The target is a YggL family protein from an unclassified Caballeronia, possibly a single domain of it. Its site combines a helical face, bearing acidic and hydrophobic side chains, with neighbouring strands. The binder is a 117-residue nanobody, numbered sequentially rather than by an antibody scheme. All structures and binding outcomes here are computed, not measured.

Target sequence: MAKNYNRRQRKKLHLGEFQELVFRARAQLVQALDAEQIDILIDTFLEECVEANGMLVCGGINEDGLAFCVQSERLRGSATDSQREIMRQWLEGRPEFIDIEISALMDGWYGYPDD

Starting nanobody: EVQLVESGGGLVQPGGSLRLSCVGSGRISSSNSLGWYRQAPGQEPEFLARIYVQNFIYYADSVKGRFTISRDLAKSTVYLQMDYLKPEDTAVYYCNAASRGRRDEAWGQGTQVTVSS

Co-folded model of the target and the binder:
């Protein structure tokens, strides 16, 4: 069953050593925040948690909570378990969030089956 | 200094759509976030949506599912797609560019959107 891809093929297909791992995160807001409070919270989140620790995020927030996918800021890099722990600790350290969920690392191009 | 110019406003029927554009002079791509607000006469300004440099998006509940914010950094432009418009969406729409913590902020002069039955 194994296909023998050369290095150039693996790089183009994001396989093997060129796999790029990501993770998902979500959390709910304990209570509604007004728009200014949310803006301050997001600026702080992006600066302290995301940018300071080599992450990029895509997703959003509303009055119910936030949900997003996290990838490495490095071109072709993978997110790490250390970054997962940083994300968990940052969210848990904020009083605004509850029900924090951080997924396992998964393939960012081909995904994993997800329940 | 960033200067912002909105366009795309106008008169539209209830249920219709409009796409607002906001073009920035200077380095709009260096702004931490770009947002849309609106203000009807006699009312306080209302936040609608904001997009951050990390592709993180915040929508006000009043417009969730109807409005979509997006941007094209190569064109120094932020957009607001407005669908299923209602008379209560009538307002002057402003775009905003902000640095982290809103220490440096720029506002456009606004574009009128009128939704008439």
């Amino acid at each position: 069953m194994a296909k023998n891809y050369n290095r150039r093929q693996r790089k183009k297909l994001h396989l093997g050593e060129f796999q790029e791992l990501v993770f998902r995160a979500r959390a709910q807001l304990v209570q509604a925040l007004d728009a200014e409070q949310i803006d301050i919270l997001i600026d702080t989140f992006l600066e302290e948690c995301v940018e300071a620790n080599g992450m990029l995020v895509c997703g959003g927030i509303n009055e119910d909570g936030l949900a997003f996918c996290v990838q490495s800021e490095r071109l072709r890099g993978s997110a790490t378990d250390s970054q997962r722990e940083i994300m968990r600790q940052w969210l848990e350290g904020r009083p605004e969030f509850i029900d924090i969920e951080i997924s396992a690392l998964m393939d960012g191009w081909y995904g994993y089956p997800d329940d | 200094e960033v200067q912002l110019v909105e366009s795309g406003g106008g008169l539209v029927q209830p249920g219709g759509s409009l796409r607002l554009s906001c073009v920035g002079s200077g380095r709009i791509s260096s702004s931490n976030s770009l947002g849309w607000y609106r203000q009807a006469p006699g009312q306080e300004p209302e936040f609608l949506a904001r997009i951050y440099v990390q592709n993180f998006i915040y929508y006000a509940d009043s417009v969730k599912g109807r409005f979509t914010i997006s941007r094209d950094l190569a064109k120094s432009t932020v957009y607001l797609q407005m669908d299923y418009l209602k008379p209560e969406d009538t307002a002057v729409y402003y775009c905003n560019a902000a640095s982290r913590g809103r220490r440096d902020e720029a506002w456009g002069q606004g574009t009128q959107v009128t939704v008439s039955s």

In the starting design, which is the first lead, the binder's CDR2 loop spans the target's helical face and the strand running through Val57 to Ile61. CDR3 lies by the target's Asp39, Asp43, Glu47 and Glu51.

## Variant 1: position 54

Following replacement of glutamine 54 with phenylalanine in CDR2, the complex shows impaired predicted binding. The ring keeps glutamine's contacts with the target's Leu46, Leu56 and Val57 and adds Val50 and Glu51, but loses the hydrogen bond to the Val57 backbone. The binder's Asn32 also loses its bond to target Asp43. The added contacts apparently do not repay these losses.

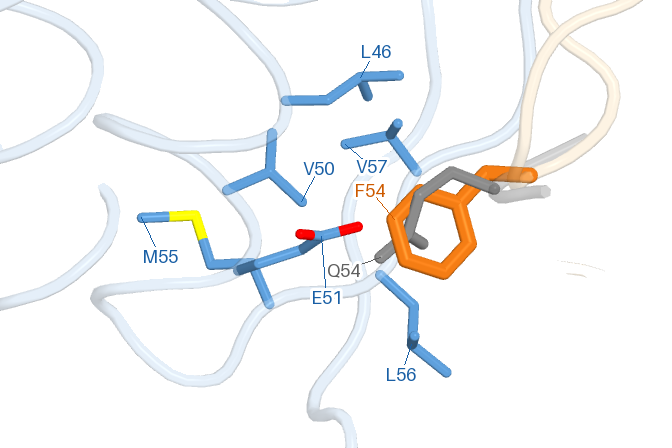
Glutamine 54 to phenylalanine near target Leu46, Leu56 and Val57, with the old side chain gray, the new one orange and target residues blue. Each close-up shows one of several predicted models, with close polar atoms joined by dashes; the discussion ignores those that don't recur across predictions.

## Variant 2: positions 52 and 55

With tyrosine 52 to aspartate and asparagine 55 to aspartate, both in CDR2, the binder is expected to bind far less tightly, and the model cannot place it reliably. Tyr52 normally hydrogen-bonds to target Asp39 and rests against Ile42 and Leu46, while Asn55 only grazes the strand. Losing the ring and adding negative charge near an acidic surface could both hurt.

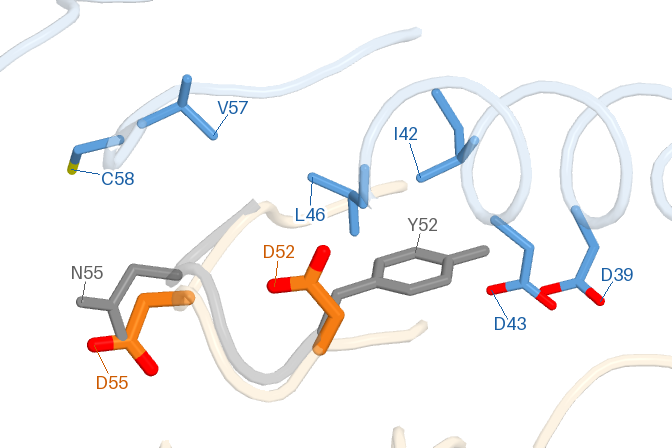
Tyrosine 52 and asparagine 55 to aspartate, overlaid on the earlier pose near target Asp39, Ile42, Leu46 and Cys58.

## Variant 3: position 55

After asparagine 55 to tyrosine alone, modelled binding moves upward. The residue now lies against target Cys58 and forms a backbone-to-backbone hydrogen bond with Gly59. Closer pairing with the strand seems to outweigh the loss of the binder's Asn32 bond to target Asp43 and of Gln54's steady contacts. This variant becomes the current lead.

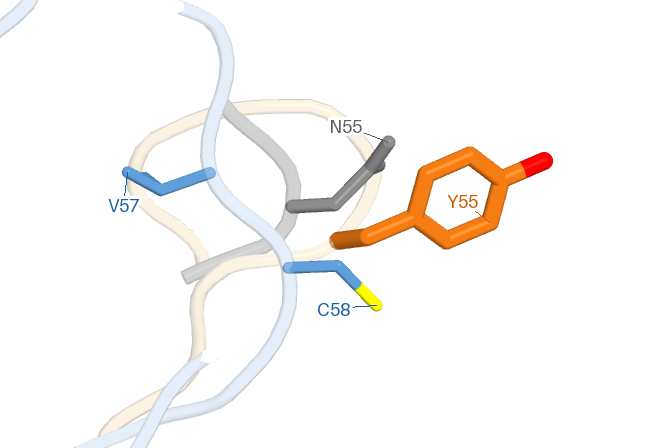
Asparagine 55 to tyrosine beside target Val57 and Cys58.

## Variant 4: positions 55, 57, 58 and 102

The predicted effect of tyrosine 55 to arginine, isoleucine 57 to valine, tyrosine 58 to proline and arginine 102 to lysine is a large drop in engagement. No dependable pose emerges. In the lead, binder residues 55 and 57 pair with the target's strand, Tyr58 covers its Ala35, Ile38 and Ile61, and Arg102 forms a salt bridge with its Asp39. Proline removes a ring and constrains the backbone, making it a suspect, though not an isolated one.

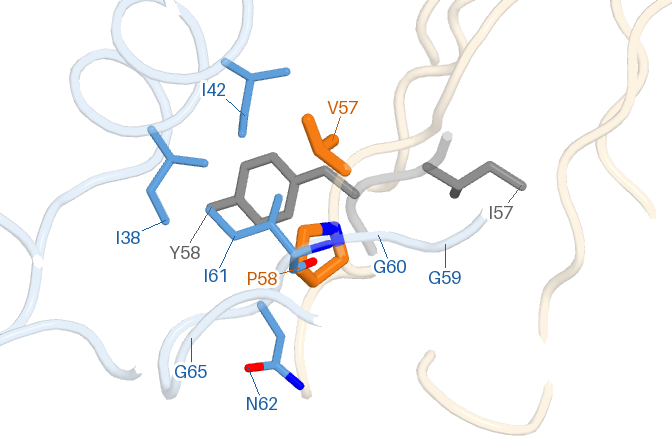
Tyrosine 58 to proline and isoleucine 57 to valine, overlaid on the earlier pose near target Ile38, Gly59 and Ile61.

## Variant 5: position 58

By the model's reckoning, tyrosine 58 to isoleucine gives a far weaker binder than the current lead. This single replacement leaves the pose uncertain. Hydrophobicity alone therefore seems insufficient over the target's Ala35, Ile38 and Ile61, where a short, branched side chain probably lacks tyrosine's reach and flat face.

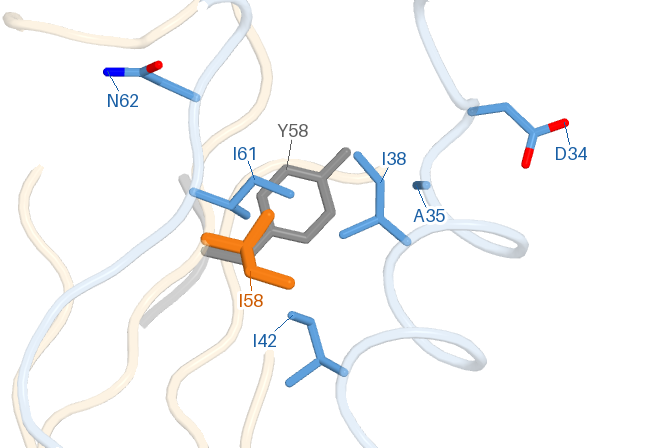
Tyrosine 58 to isoleucine near target Ala35, Ile38 and Ile61.

## Variant 6: positions 55 and 99

Following tyrosine 55 to isoleucine and serine 99 to lysine, the complex shows poorer predicted binding. Ile55 preserves the contact with target Cys58 and the backbone bond to Gly59. In CDR3, Ser99 only brushes target Asp43, and lysine finds no lasting partner. These small differences do not explain the decline.

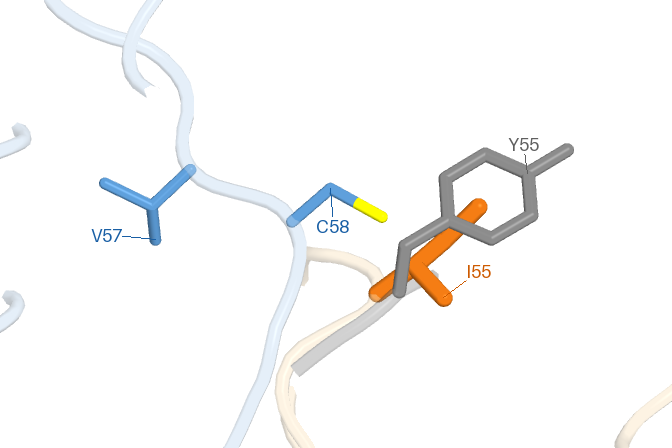
Tyrosine 55 to isoleucine beside target Val57 and Cys58.

## Variant 7: positions 52 and 59

With tyrosine 52 to leucine and tyrosine 59 to lysine, the binder is expected to hold the target much less tightly. It docks differently: Leu52 still meets target Ile42 and Leu46, but loses the Asp39 hydrogen bond and moves toward Val57, Gly59 and Phe68. Binder residue 59 is marginal in both poses. Tyr52 may help set the orientation, although either replacement could cause the shift.

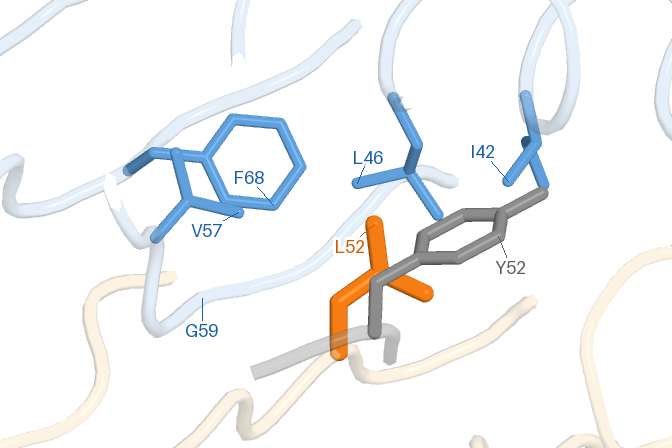
Tyrosine 52 to leucine near target Ile42, Leu46, Val57 and Phe68, with the old binder laid onto the new pose.

## Variant 8: positions 52, 55, 57 and 58

After tyrosine 52 to aspartate, tyrosine 55 to phenylalanine, isoleucine 57 to valine and tyrosine 58 to tryptophan, modelled binding falls sharply. The binder has no reliable placement. Aspartate again removes the partner of target Asp39 and offers a like charge instead, and tryptophan may crowd target Ile38 and Ile61. The individual effects cannot be separated.

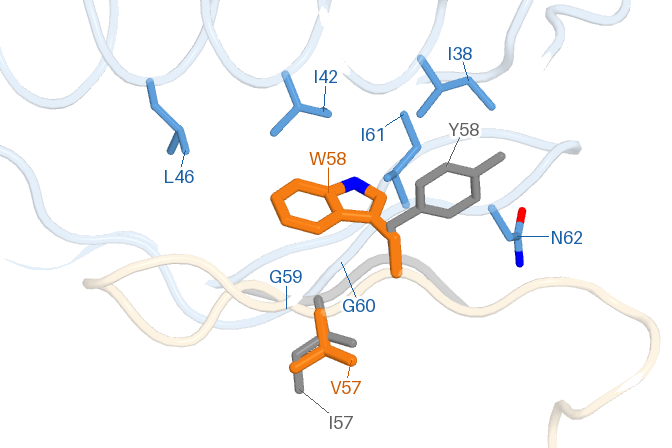
Tyrosine 58 to tryptophan and isoleucine 57 to valine, overlaid on the earlier pose near target Ile38, Ile42 and Ile61.

## Variant 9: positions 50, 56, 58 and 102

Together, arginine 50 to tyrosine, phenylalanine 56 to valine, tyrosine 58 to valine and arginine 102 to histidine greatly reduce predicted engagement. Both arginines' salt bridges to target Asp39 disappear, though His102 offers a hydrogen bond. Phe56 fills a pocket lined by target Ile42, Phe45, Val57, Gly59, Gly60, Ile61 and Phe68, whereas valine reaches only Ile42 and Phe68. The binder's Val58 keeps only target Ile38. Lost burial and lost charge pairing probably both contribute.

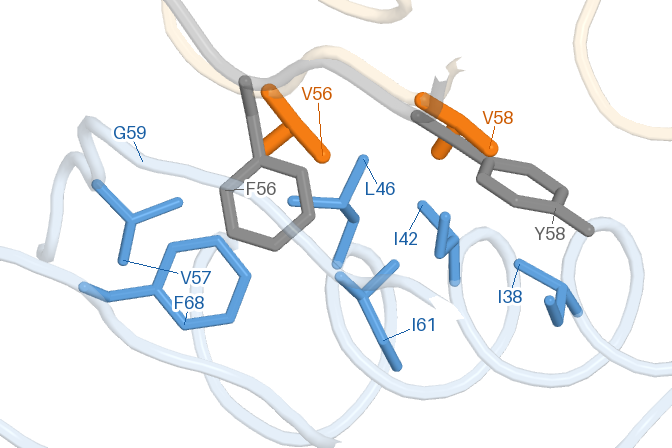
Phenylalanine 56 and tyrosine 58 to valine near target Ile38, Ile42, Ile61 and Phe68.

## Variant 10: position 54

By the model's reckoning, glutamine 54 to phenylalanine now gives about as good a binder as the current lead. With Tyr55 beside it, Gln54 has no persistent contact to give up, which may be why the replacement costs nothing this time. The ring touches target Leu56, Val57, Cys58 and Gln71 without clear benefit, and is not kept.

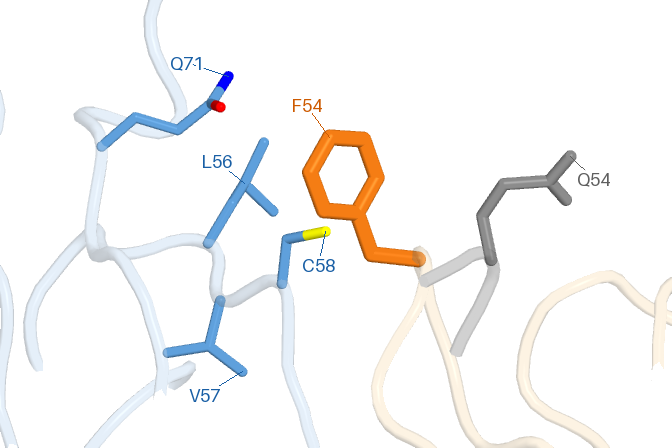
Glutamine 54 to phenylalanine near target Leu56, Val57, Cys58 and Gln71.

## Variant 11: position 56

Following phenylalanine 56 to threonine, the complex shows severely impaired predicted binding. The model no longer settles on a pose. A small, partly polar side chain cannot fill the hydrophobic pocket between the target's helix and strands. As this is the only change, it points to Phe56 as an anchor.

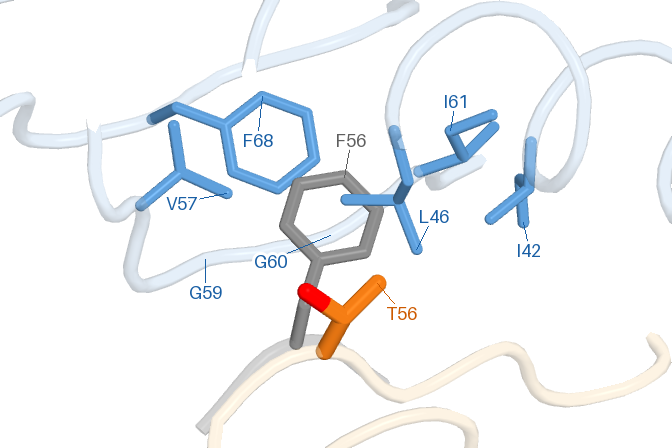
Phenylalanine 56 to threonine among target Ile42, Val57, Ile61 and Phe68.

## Variant 12: positions 57 and 101

With isoleucine 57 to leucine and glycine 101 to phenylalanine, the binder is expected to bind more tightly. Leu57 keeps the same backbone bonds to target Gly59 and Ile61. In CDR3, Phe101 retains glycine's backbone bond to target Asp43 and lays its ring across Asp43, Thr44 and Glu47. That added coverage is a plausible cause, but neither replacement is tested alone. Both pass into the current lead.

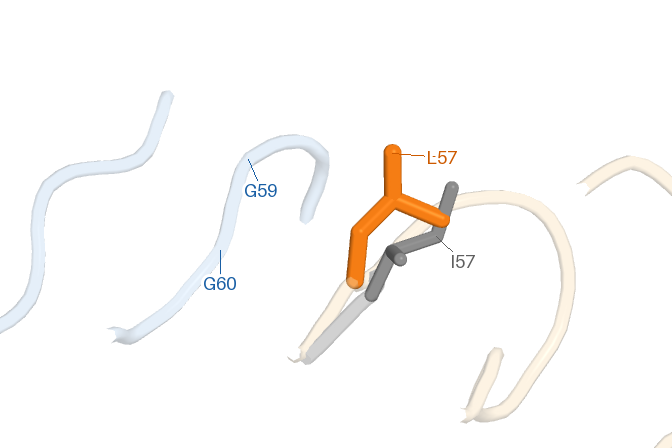
Isoleucine 57 to leucine beside target Gly59 and Gly60.

## Variant 13: positions 52 and 58

After tyrosine 52 to arginine and tyrosine 58 to phenylalanine, modelled binding moves far downward. The pose becomes unreliable. Arginine could in principle pair with target Asp39, but may fit poorly against Ile42 and Leu46. Phenylalanine keeps the ring at binder position 58 but drops its hydroxyl, and that loss could matter too.

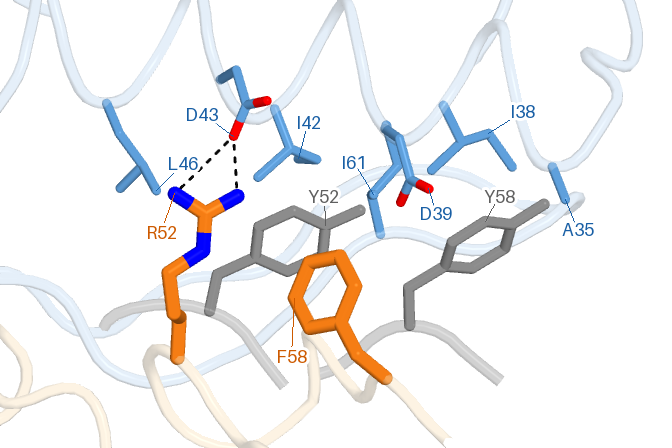
Tyrosine 52 to arginine and tyrosine 58 to phenylalanine near target Ile38, Asp39, Ile42 and Leu46.

## Variant 14: positions 55 and 102

The predicted effect of tyrosine 55 to proline and arginine 102 to threonine is much weaker engagement. Pro55 maintains the contacts with target Cys58 and Gly59. Thr102 loses the salt bridge to target Asp39, and the binder's Arg100 and Phe101 lose bonds to Asp43. This suggests Arg102 helps seat CDR3, though proline may share responsibility.

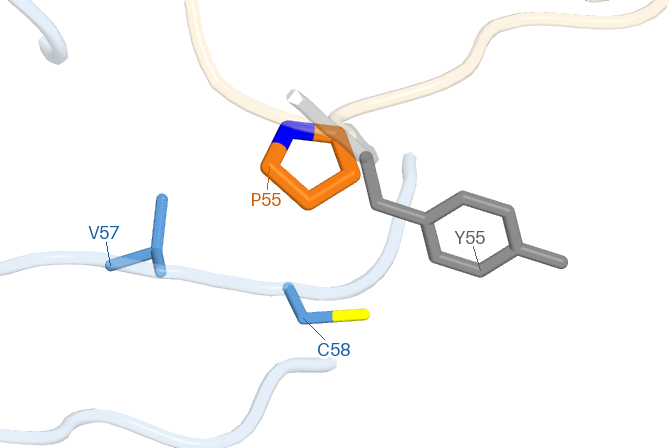
Tyrosine 55 to proline beside target Val57 and Cys58.

## Variant 15: position 54

By the model's reckoning, glutamine 54 to phenylalanine roughly matches the current lead, which now carries Leu57 and Phe101. The ring meets target Leu56 and Gln71 where glutamine has no stable contact. This patch seems to offer little by itself, and the lead is unchanged.

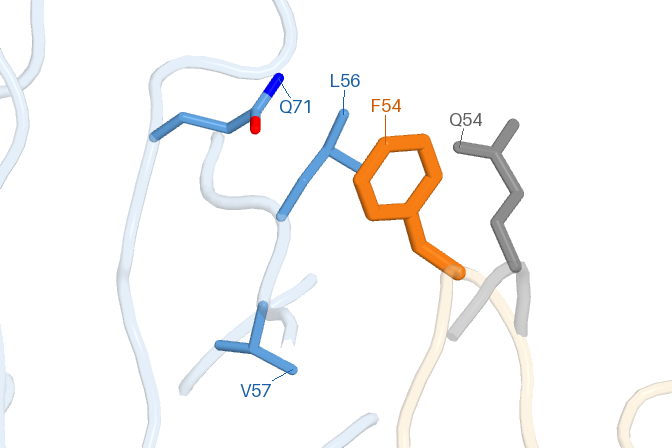
Glutamine 54 to phenylalanine near target Leu56, Val57 and Gln71.

## Variant 16: positions 52 and 57

Following tyrosine 52 to phenylalanine and leucine 57 to isoleucine, the complex shows reduced predicted binding. Phe52 still rests on target Asp39, Ile42 and Leu46 but has no hydroxyl to bond with Asp39. Ile57 keeps its backbone pairing. The missing hydrogen bond is the visible difference, although giving up leucine may also count.

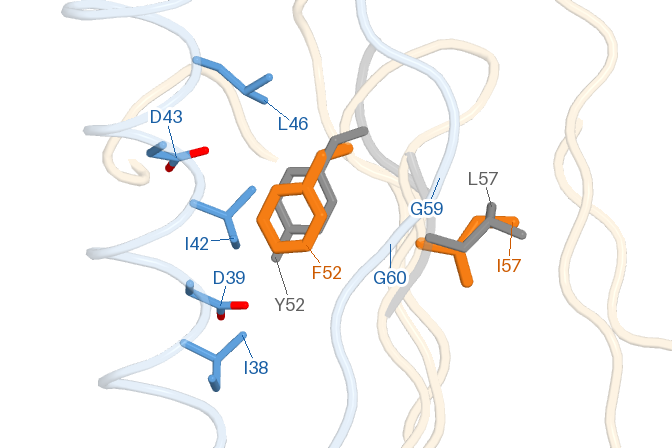
Tyrosine 52 to phenylalanine and leucine 57 to isoleucine near target Asp39, Ile42, Leu46 and Gly59.

## Variant 17: positions 28, 53, 54 and 55

With isoleucine 28 to threonine, valine 53 to glycine, glutamine 54 to phenylalanine and tyrosine 55 to asparagine, the binder is expected to bind more tightly. Thr28, in CDR1, makes no steady contact, and Gly53 largely gives up valine's hold on target Leu46. Phe54 meets target Leu56 and Gln71, Asn55 adds a backbone bond to target Val57, and Phe56 now also reaches target Leu66. The binder's Arg50 loses its salt bridge to target Asp39, and the framework's Phe47 and Asp61 lose some contact.

Glycine's flexibility may let CDR2 lie more closely along the strand, but no single replacement can be credited. All four enter the current lead.

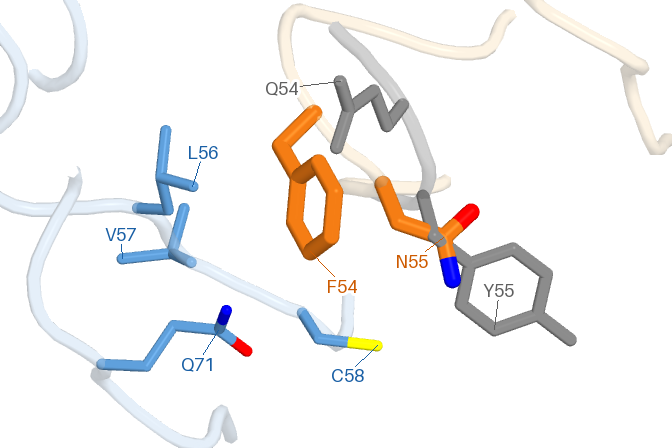
Tyrosine 55 to asparagine and glutamine 54 to phenylalanine near target Leu56, Val57, Cys58 and Gln71.

## Variant 18: positions 55, 56, 101 and 103

After asparagine 55 to leucine, phenylalanine 56 to methionine, phenylalanine 101 to arginine and arginine 103 to tyrosine, modelled binding drops steeply. Leu55 preserves the strand pairing, and binder residue 103 stays out of steady contact. Met56 loses target Ile42, Phe45, Ile61 and Leu66, while Arg101 trades the ring's coverage for a salt bridge to target Glu47. The underfilled pocket is a likely contributor, and the new charge pair does not compensate.

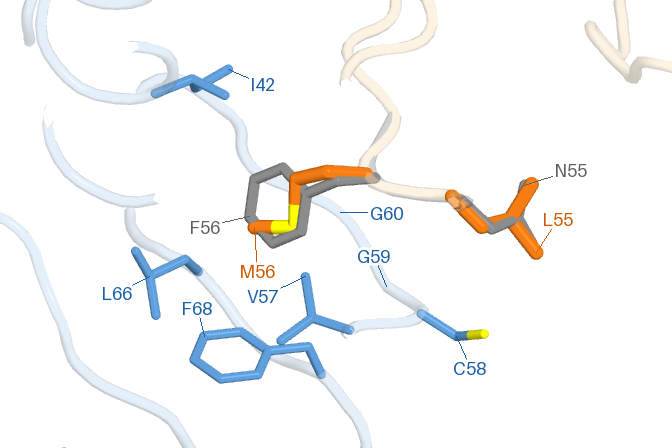
Phenylalanine 56 to methionine and asparagine 55 to leucine near target Ile42, Cys58, Leu66 and Phe68.

## Variant 19: position 100

The predicted effect of arginine 100 to glutamate, in CDR3, is lower engagement than the current lead. Arginine forms salt bridges with target Asp43, Glu47 and Glu51. Glutamate loses them and puts a like charge beside Glu47 and Glu51, so this end of the site appears to prefer a positive partner.

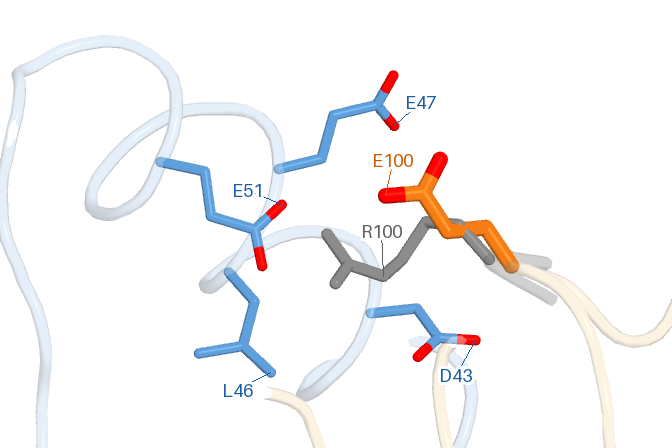
Arginine 100 to glutamate near target Asp43, Glu47 and Glu51.

## The final design

The best design is variant 17, with a confidently modelled interface and far better predicted binding than the start. It carries Thr28, Gly53, Phe54, Leu57 and Phe101, with position 55 back at asparagine.

Final nanobody: EVQLVESGGGLVQPGGSLRLSCVGSGRTSSSNSLGWYRQAPGQEPEFLARIYGFNFLYYADSVKGRFTISRDLAKSTVYLQMDYLKPEDTAVYYCNAASRFRRDEAWGQGTQVTVSS

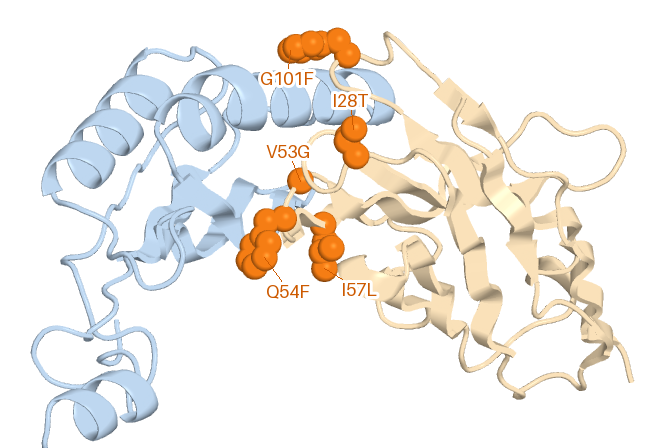
The final complex, with the target pale blue, the binder pale orange and side chains that differ from the start as orange spheres.

## What this target wants

The predictions favor an aromatic CDR2 core. The binder's Phe56 fills the pocket around target Ile42, Phe45 and Phe68, and Tyr58 covers target Ala35, Ile38 and Ile61. Tyr52 combines hydrophobic contact with a hydrogen bond to target Asp39, though it is never replaced alone. Binder positions 55 and 57 pair with the target's strand through their backbones, so the preferred side chains seem to depend on the surrounding loop, as does the value of Phe54.

In CDR3, the predictions favor Arg100 against the target's Asp43, Glu47 and Glu51. With less direct evidence, they also favor Arg102 against target Asp39 and a ring at binder position 101 over the helix.

They argue against shrinking the side chains at binder positions 56 and 58, giving up Tyr52, or facing the acidic helix with negative charge. Extra contacts alone do not guarantee better predicted binding.